Interviewer: The target is a NIPSNAP family protein from the Terrabacteria group: MLYELRVYEILPGRMPAMLARLERASEVFRQHGFDIAGVWTEVVDGNPRLIYINVYESLEAQQRQWEAFAQDPAWAAIEADSEEDGPIVAGVTSTFMDPAYFSPLK

The starting nanobody, numbered sequentially along its chain, is: QVQLQESGGGLVQPGGSLRLSCAASGFISGVVKYRWYRQAPGEEREFVAFIRVKTGSTNYADSVKGRFTISRDNGKNTLYLQMNSLKPEDTAVYFCVAIDFQEGFSWGQGTQVTVSS

The two are predicted to dock like this:
Amino acid sequence: MLYELRVYEILPGRMPAMLARLERASEVFRQHGFDIAGVWTEVVDGNPRLIYINVYESLEAQQRQWEAFAQDPAWAAIEADSEEDGPIVAGVTSTFMDPAYFSPLK
Amino acid sequence: QVQLQESGGGLVQPGGSLRLSCAASGFISGVVKYRWYRQAPGEEREFVAFIRVKTGSTNYADSVKGRFTISRDNGKNTLYLQMNSLKPEDTAVYFCVAIDFQEGFSWGQGTQVTVSS
């Protein structure tokens, strides 16, 4: 399986909105075949970050799933609602990872 | 990948106007949203405005509502920020940002705006 580490830099005071947005979006992600291994928060140098790991069959599947998800009206509505008071995310980094042979997630 | 080039910054008196431009090139078909940010010396980067590509809907920081207007030229892939009634607190480096369908961020290098009292 292919793993994608996504690290979201969150704007000051916007983590509650981010968590609410992702909770609402979880069913839409599931409907588009996203397999989320976990969701975490942290604070680095006073800056809130949200981290989650996605699991895919291939890089090609990752492209198709994101394209379909991005066009889903259900996601568009959730995203627009969450940003009524301004943006939430300041930046995102994505890293693709292969599991080590001994990893409990393969 | 998306490349962004800002222009139109400069020195302006309080109460004046300035129009910033941001030319987008590269893989622009995947862009879903554009933003303007600004950063004053010694301060954190501050959201100014965004525009959604598909709907044209906009959002503004409270500090600039009614004074600034974000817009796009549909045919030229150029983002604009019209800044009216400028104040000394608007002095900053202004950045344009493109956000793609996977939420990837691409930043311009910035253009300096100085409002001198």

Designer: Every structure and outcome here comes from computational prediction, not measurement.

Interviewer: What is the expected affinity change for Phe101→Ile in the binder's CDR3?

Designer: A predicted increase, so this becomes the baseline. Phe101 rests against the target's helical Trp66, Glu67 and Ala70. Isoleucine gives up Trp66 but keeps the others, suggesting that a compact hydrophobic side chain is enough here.

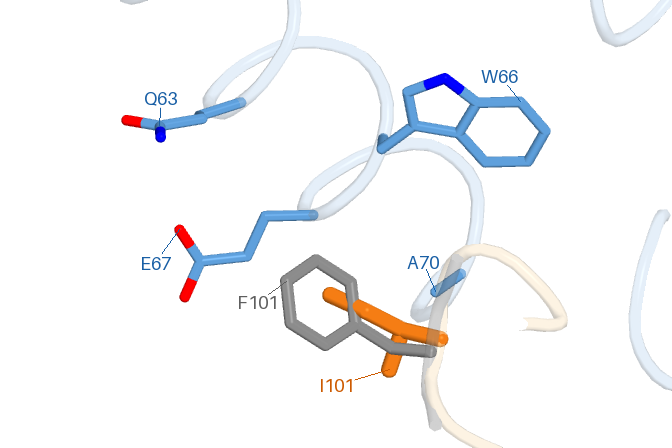
Phe101→Ile beside the target's Trp66, Glu67 and Ala70, with the old side chain gray, the new one orange and target residues blue. Here and below, any dashes link polar atoms that lie close in one sampled model; the text follows the consensus of the predictions, so the two can differ.

Interviewer: Rank Phe50→Leu + Phe105→Arg against the baseline.

Designer: The baseline is predicted to bind far more strongly. Phe50 in CDR2 lies against the target's Gly86 and Pro87, and Phe105 in CDR3 covers its Val89, Ala90 and Gly91. The variant has no reliable placement. Losing rings from these nonpolar surfaces may be why, but neither swap is isolated.

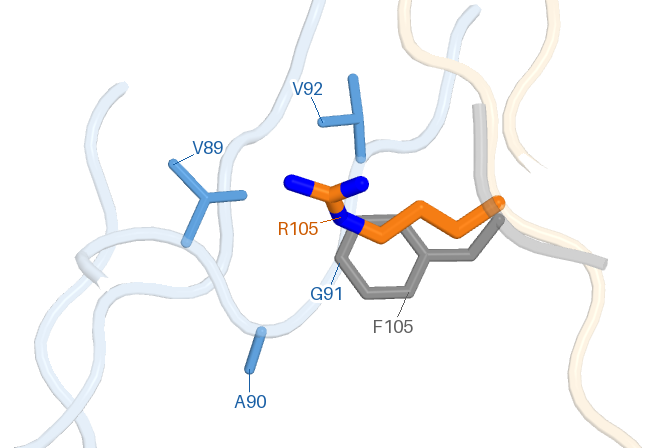
Phe105→Arg near the target's Val89, Ala90, Gly91 and Val92.

Interviewer: Is Val32→Lys in CDR1 predicted to be an improvement?

Designer: Yes, and it joins the baseline. Valine makes no consistent contact, whereas lysine forms a salt bridge with the target's Glu79. That seems to outweigh the costs: the binder's Arg35 and Glu103 lose salt bridges to the target's Glu83 and Arg21, respectively, and Glu103 now sits near the like-charged Glu79.

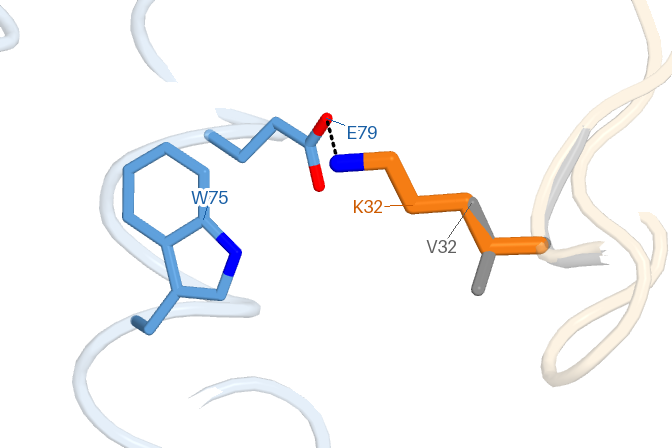
Val32→Lys near the target's Trp75 and Glu79.

Interviewer: Should I expect Phe105→His to boost binding?

Designer: No, expect a steep decline. Histidine still touches the target's Ala90 and Gly91, but trades packing against Val89 for a hydrogen bond to its backbone. The binder's Glu103 also loses a salt bridge to the target's Arg6. A smaller, polar ring probably covers this patch poorly.

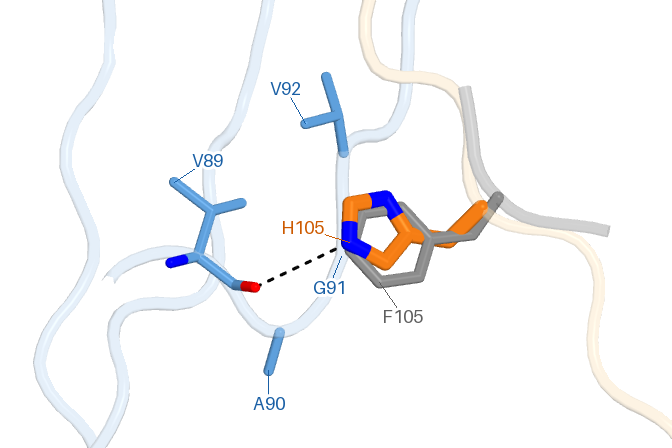
Phe105→His beside the target's Val89, Ala90 and Gly91.

Interviewer: What affinity change is expected for Phe105→Ile?

Designer: A large predicted decrease. Phenylalanine's fit over the target's Val89 to Gly91 gives way to an uncertain binding position. Hydrophobicity alone appears insufficient, and the broad, flat ring may matter.

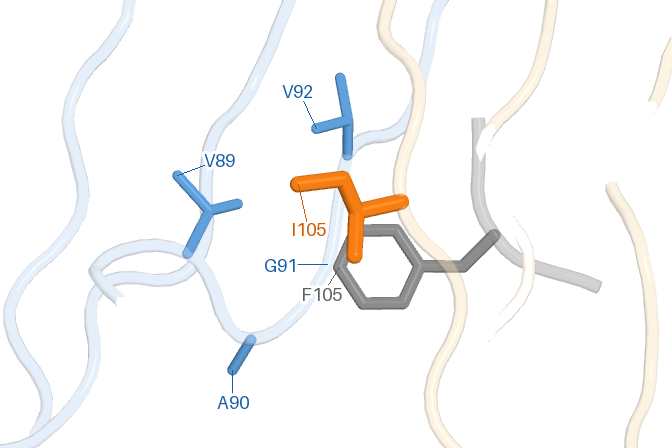
Phe105→Ile near the target's Val89, Ala90 and Gly91.

Interviewer: Which binds more strongly, Gly104→Phe or the baseline?

Designer: The variant, by prediction, so it is carried forward. Glycine has no lasting contact, while the new CDR3 ring lies along the target's strand at Val92, Thr93 and Ser94. The added surface apparently more than repays the loss of the salt bridge from the binder's Glu103 to the target's Arg6.

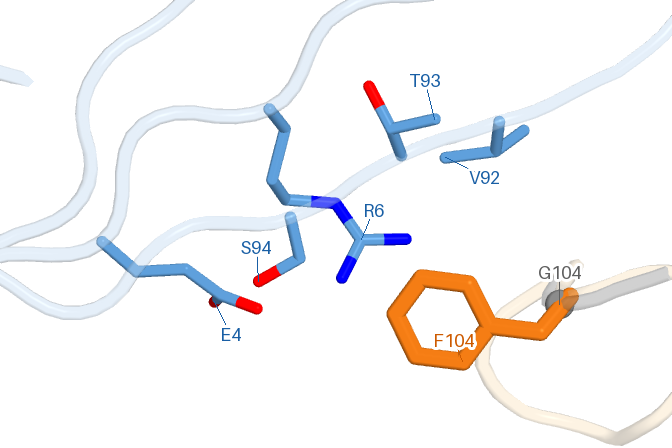
Gly104→Phe beside the target's Val92, Thr93 and Ser94.

Interviewer: Would Ile101→Met + Glu103→Leu improve on that?

Designer: No, it is predicted to be far worse. In the baseline, Ile101 meets the target's Glu67 and Ala70, while Glu103 packs against and hydrogen-bonds to its Tyr8. The variant cannot be placed with confidence. Leucine's side chain cannot make that bond, though methionine may share the blame.

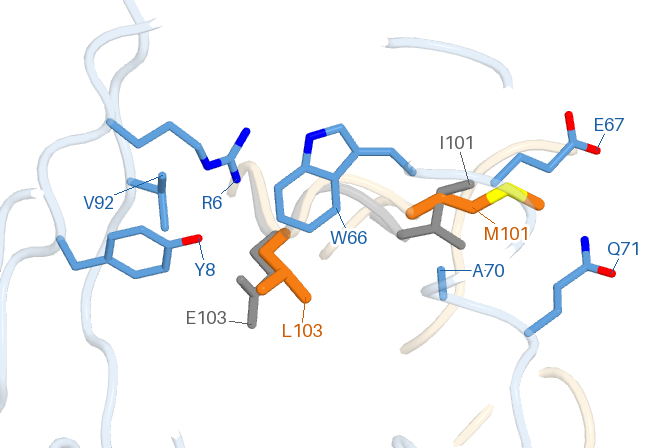
Ile101→Met + Glu103→Leu near the target's Tyr8, Glu67 and Ala70.

Interviewer: Should I expect a boost from Arg52→Tyr + Gln102→Ser?

Designer: No, expect a sharp drop. In CDR2, Arg52 touches the target's Ala80 and pairs with its Glu83. Tyrosine instead leans on Glu79 and offers Glu83 only a hydrogen bond. Serine keeps Gln102's backbone bond to the target's Arg6, but loses the hydrogen bond to Gln62 and the packing against Trp66. Either swap could be responsible, and the binder's Arg35 regaining Glu83 does not compensate.

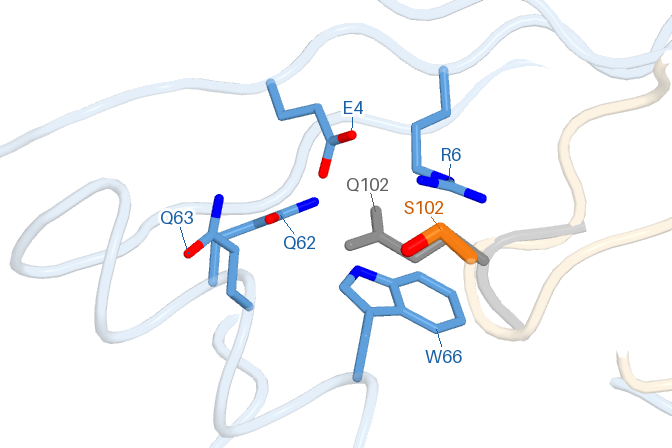
Gln102→Ser near the target's Arg6, Gln62 and Trp66.

Interviewer: With Phe104 in place, what is the expected change for Phe105→His?

Designer: A large decrease in predicted affinity. Histidine now hydrogen-bonds to the backbone of the target's Ala90 and touches Ala90 and Gly91, but again loses Val89. A backbone bond seems a poor substitute for nonpolar coverage.

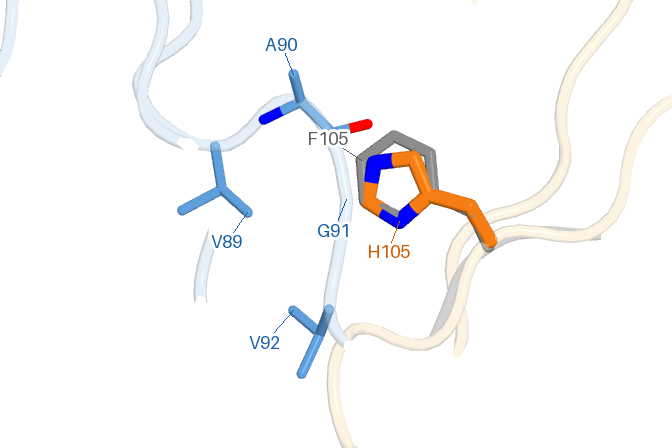
Phe105→His beside the target's Val89, Ala90, Gly91 and Val92.

Interviewer: How does Phe50→Glu rank against the baseline?

Designer: Far below it in modelled binding. A ring resting on the target's Pro87 becomes a negative charge near its Glu83, which probably repels it. The binder's Arg35 gains a salt bridge to Glu83, but Arg52 loses its own. The binder's Arg35 and Asn59 also lose hydrogen bonds to the target's backbone at Val89 and Glu84.

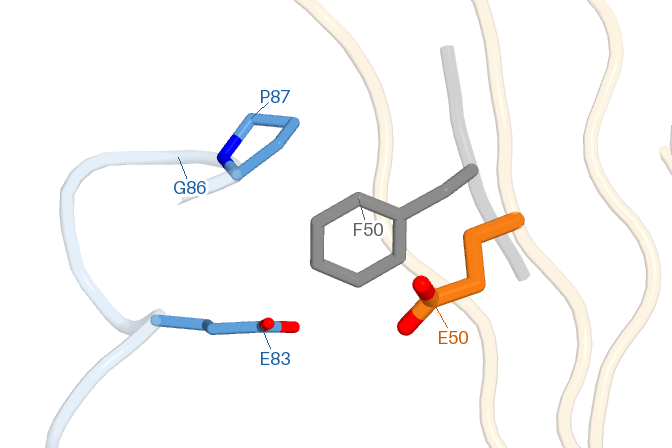
Phe50→Glu near the target's Glu83, Gly86 and Pro87.

Interviewer: Is Ile101→Pro a predicted improvement?

Designer: No, a large setback. Isoleucine sits against the target's Glu67 and Ala70, whereas proline only grazes Trp66 and Ala70. It likely reaches too little of the helix and may also constrain CDR3.

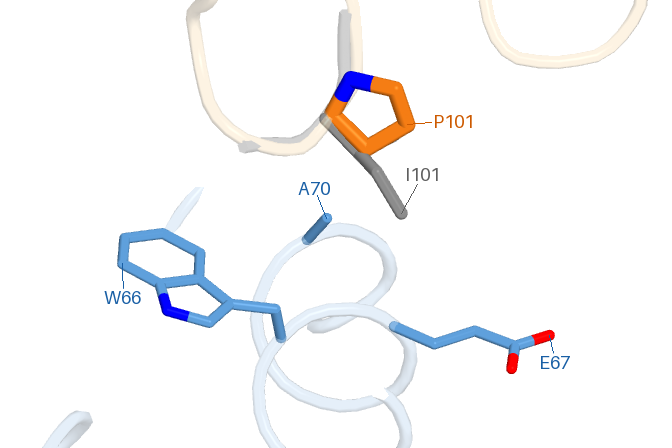
Ile101→Pro near the target's Trp66, Glu67 and Ala70.

Interviewer: Should I expect Ile101→Arg to boost binding?

Designer: No, expect a decline. Arginine keeps the contacts with the target's Glu67 and Ala70, adds Gln71 and forms a salt bridge with Glu67. Those contacts do not explain the result, but they show that an extra salt bridge guarantees nothing.

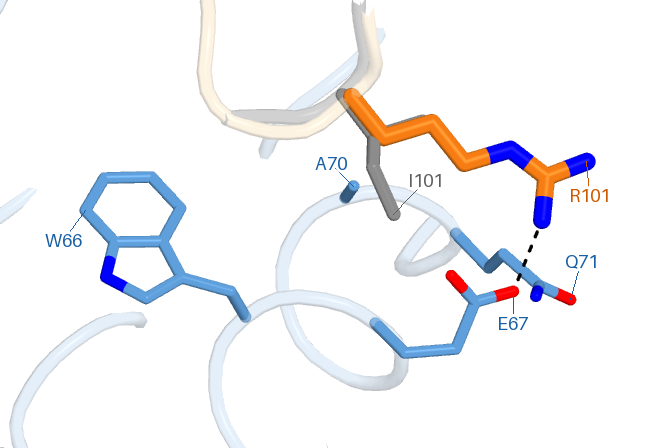
Ile101→Arg beside the target's Glu67, Ala70 and Gln71.

Interviewer: What affinity change is expected for Glu103→Ile alone?

Designer: A large predicted decrease, with no dependable binding position. The swap removes a negative charge near the target's Glu79, but also the group that hydrogen-bonds to its Tyr8. That bond may be worth more than relief from repulsion.

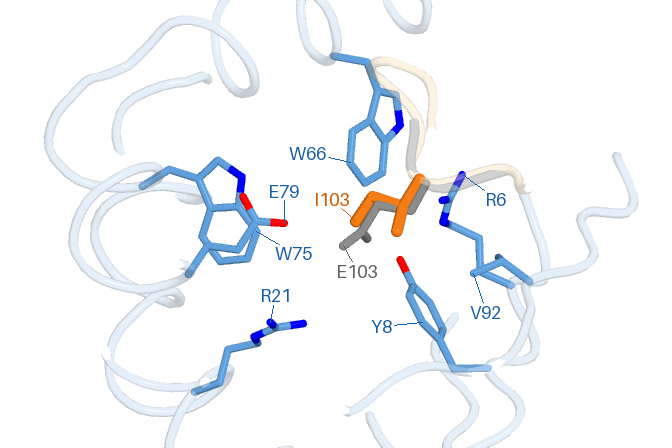
Glu103→Ile near the target's Arg6, Tyr8 and Glu79.

Interviewer: Rank Phe50→Trp against the baseline.

Designer: The baseline appears far stronger in the model. Tryptophan loses phenylalanine's contact with the target's Pro87 and only brushes Glu83, while the binder's Asn59 loses its bond to the target's Glu84 backbone. The larger ring may not fit against this loop.

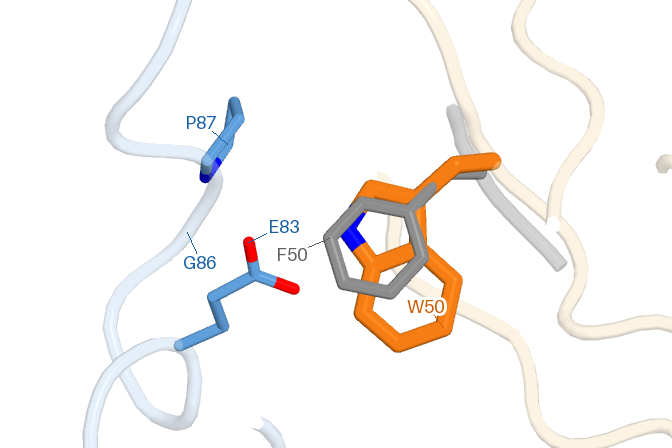
Phe50→Trp near the target's Glu83, Gly86 and Pro87.

Interviewer: Does Arg52→His + Phe104→Ile improve on the baseline?

Designer: No, predicted binding is much weaker. Histidine loses arginine's hold on the target's Ala80 and Glu83, and isoleucine keeps Val92 but not Thr93 or Ser94. The binder's Phe105 gains packing and a backbone hydrogen bond with Val92. However, its Phe50 and Glu103 stop packing against the target's Pro87 and Tyr8, and its Asn59 lets go of Glu84. The two swaps' effects cannot be separated.

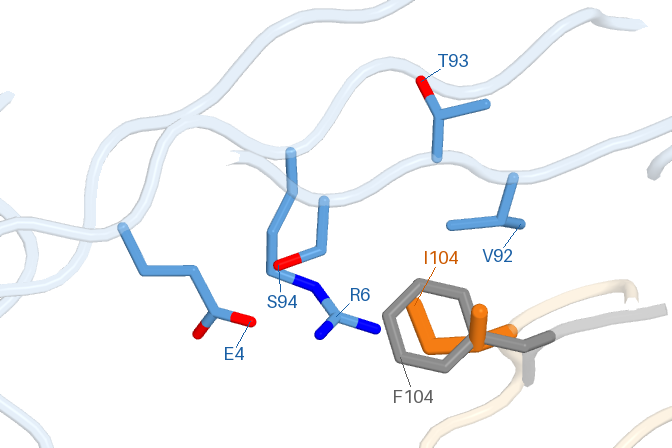
Phe104→Ile beside the target's Val92, Thr93 and Ser94.

Interviewer: Should I expect a boost from Lys33→Arg in CDR1?

Designer: No, expect a large decline. Lysine and arginine each form salt bridges with the target's Glu79 and Glu83, so the contacts leave this unexplained. Keeping the charge does not make a swap harmless.

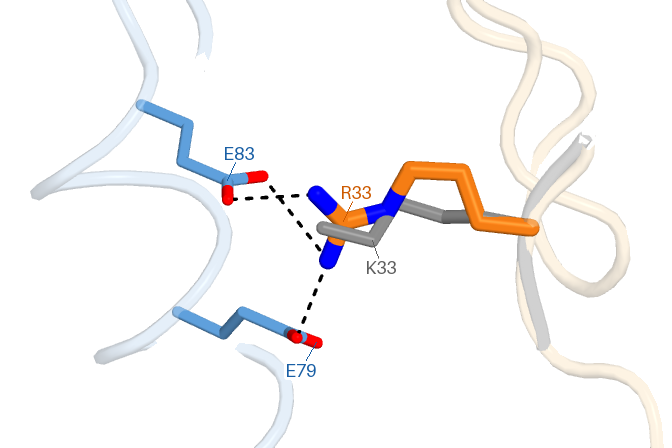
Lys33→Arg beside the target's Glu79 and Glu83.

Interviewer: What is the expected affinity change for Lys33→Gln + Glu103→Asp?

Designer: A predicted increase, and both swaps enter the baseline. Glutamine replaces lysine's salt bridges with a hydrogen bond to the target's Glu83, and the binder's Arg35 regains its salt bridge there. Aspartate keeps the bond and packing with the target's Tyr8 and adds contact with Val92, though it remains near Glu79. Less crowding of positive charges or a snugger acid could help, but neither swap can take the credit alone.

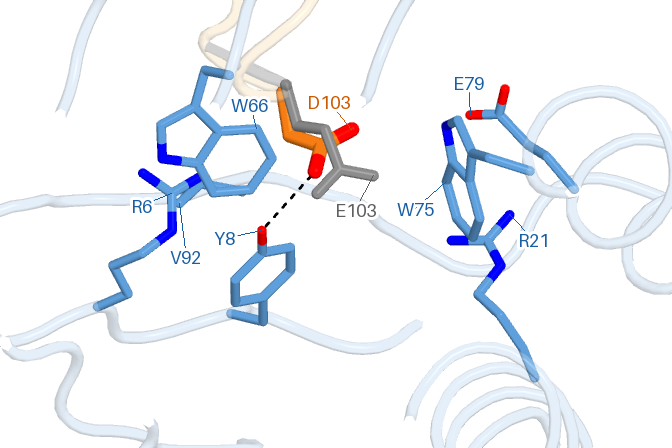
Glu103→Asp near the target's Tyr8, Glu79 and Val92.

Interviewer: Which binds more strongly, Asp103→Ile or the baseline?

Designer: The baseline, by a wide predicted margin. Isoleucine still fits against the target's Tyr8 and Val92 but loses the hydrogen bond to Tyr8, and the binder's Phe104 slips off the target's Thr93. This again suggests that packing cannot replace the polar group.

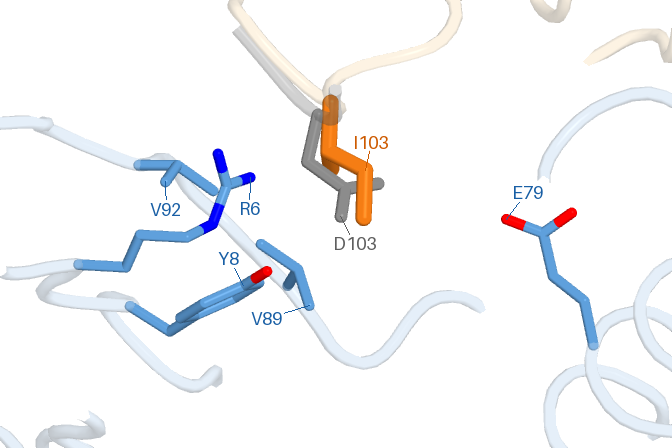
Asp103→Ile beside the target's Tyr8 and Val92.

Interviewer: Is Arg35→Lys in CDR1 predicted to be an improvement?

Designer: No, a step backward. Arginine pairs with the target's Glu83 while hydrogen-bonding to its Val89 backbone. Lysine merely skims Pro87 and Val89, and the binder's Asp103 loses contact with the target's Val92. Arginine's longer, forked side chain probably spans a gap that lysine cannot.

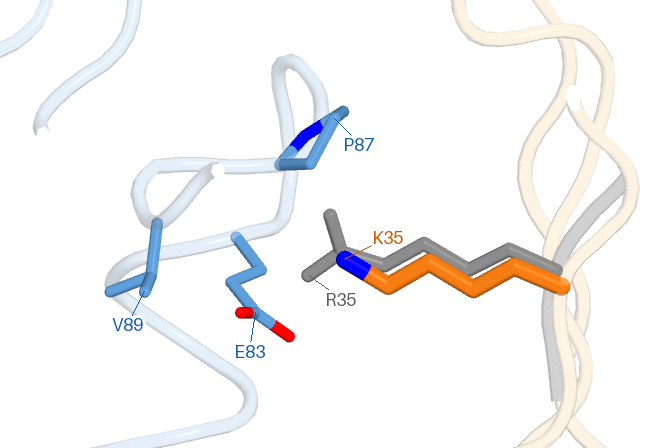
Arg35→Lys near the target's Glu83, Pro87 and Val89.

Interviewer: Which design is best overall?

Designer: The one carrying Val32→Lys + Lys33→Gln + Phe101→Ile + Glu103→Asp + Gly104→Phe. It is predicted to bind far better than the start, with a confidently modelled interface. Its sequence is: QVQLQESGGGLVQPGGSLRLSCAASGFISGVKQYRWYRQAPGEEREFVAFIRVKTGSTNYADSVKGRFTISRDNGKNTLYLQMNSLKPEDTAVYFCVAIDIQDFFSWGQGTQVTVSS

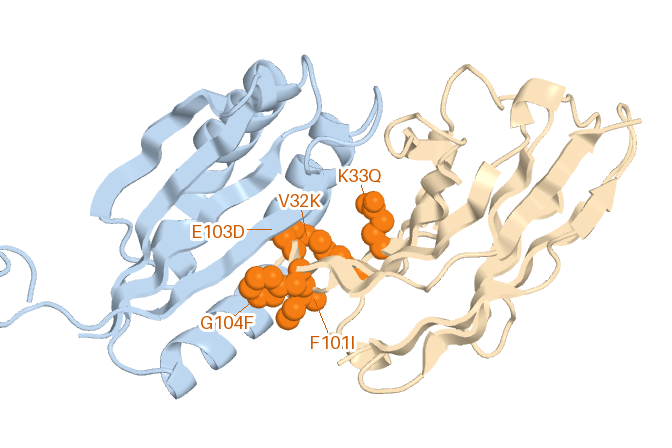
The final complex, with the target pale blue, the binder pale orange and side chains that differ from the start as orange spheres.

Interviewer: What does this target want from a binder?

Designer: The predictions favor phenylalanines at binder positions 104 and 105, covering the target from Val89 to Ser94, and another at 50 against its Pro87, which the framework's Phe47 also touches. They favor compact, hydrophobic isoleucine at 101 against the target's Glu67 and Ala70, and an acid at 103 that hydrogen-bonds to its Tyr8.

The target's acidic Glu79 and Glu83 are best met by the binder's Lys32, Arg35 and Arg52, with neutral Gln33 alongside. The binder's Gln102 and Asn59 supply further hydrogen bonds. Support for Gln33, Arg52, Gln102 and aspartate over glutamate at 103 comes only from paired swaps.

On the binder, the predictions argue against an acid or a bulkier ring at 50, histidine or isoleucine at 105, proline or arginine at 101, and a purely hydrophobic side chain at 103. They also disfavor arginine at 33 and lysine at 35, so the shape of a positive side chain seems to matter as well as its charge.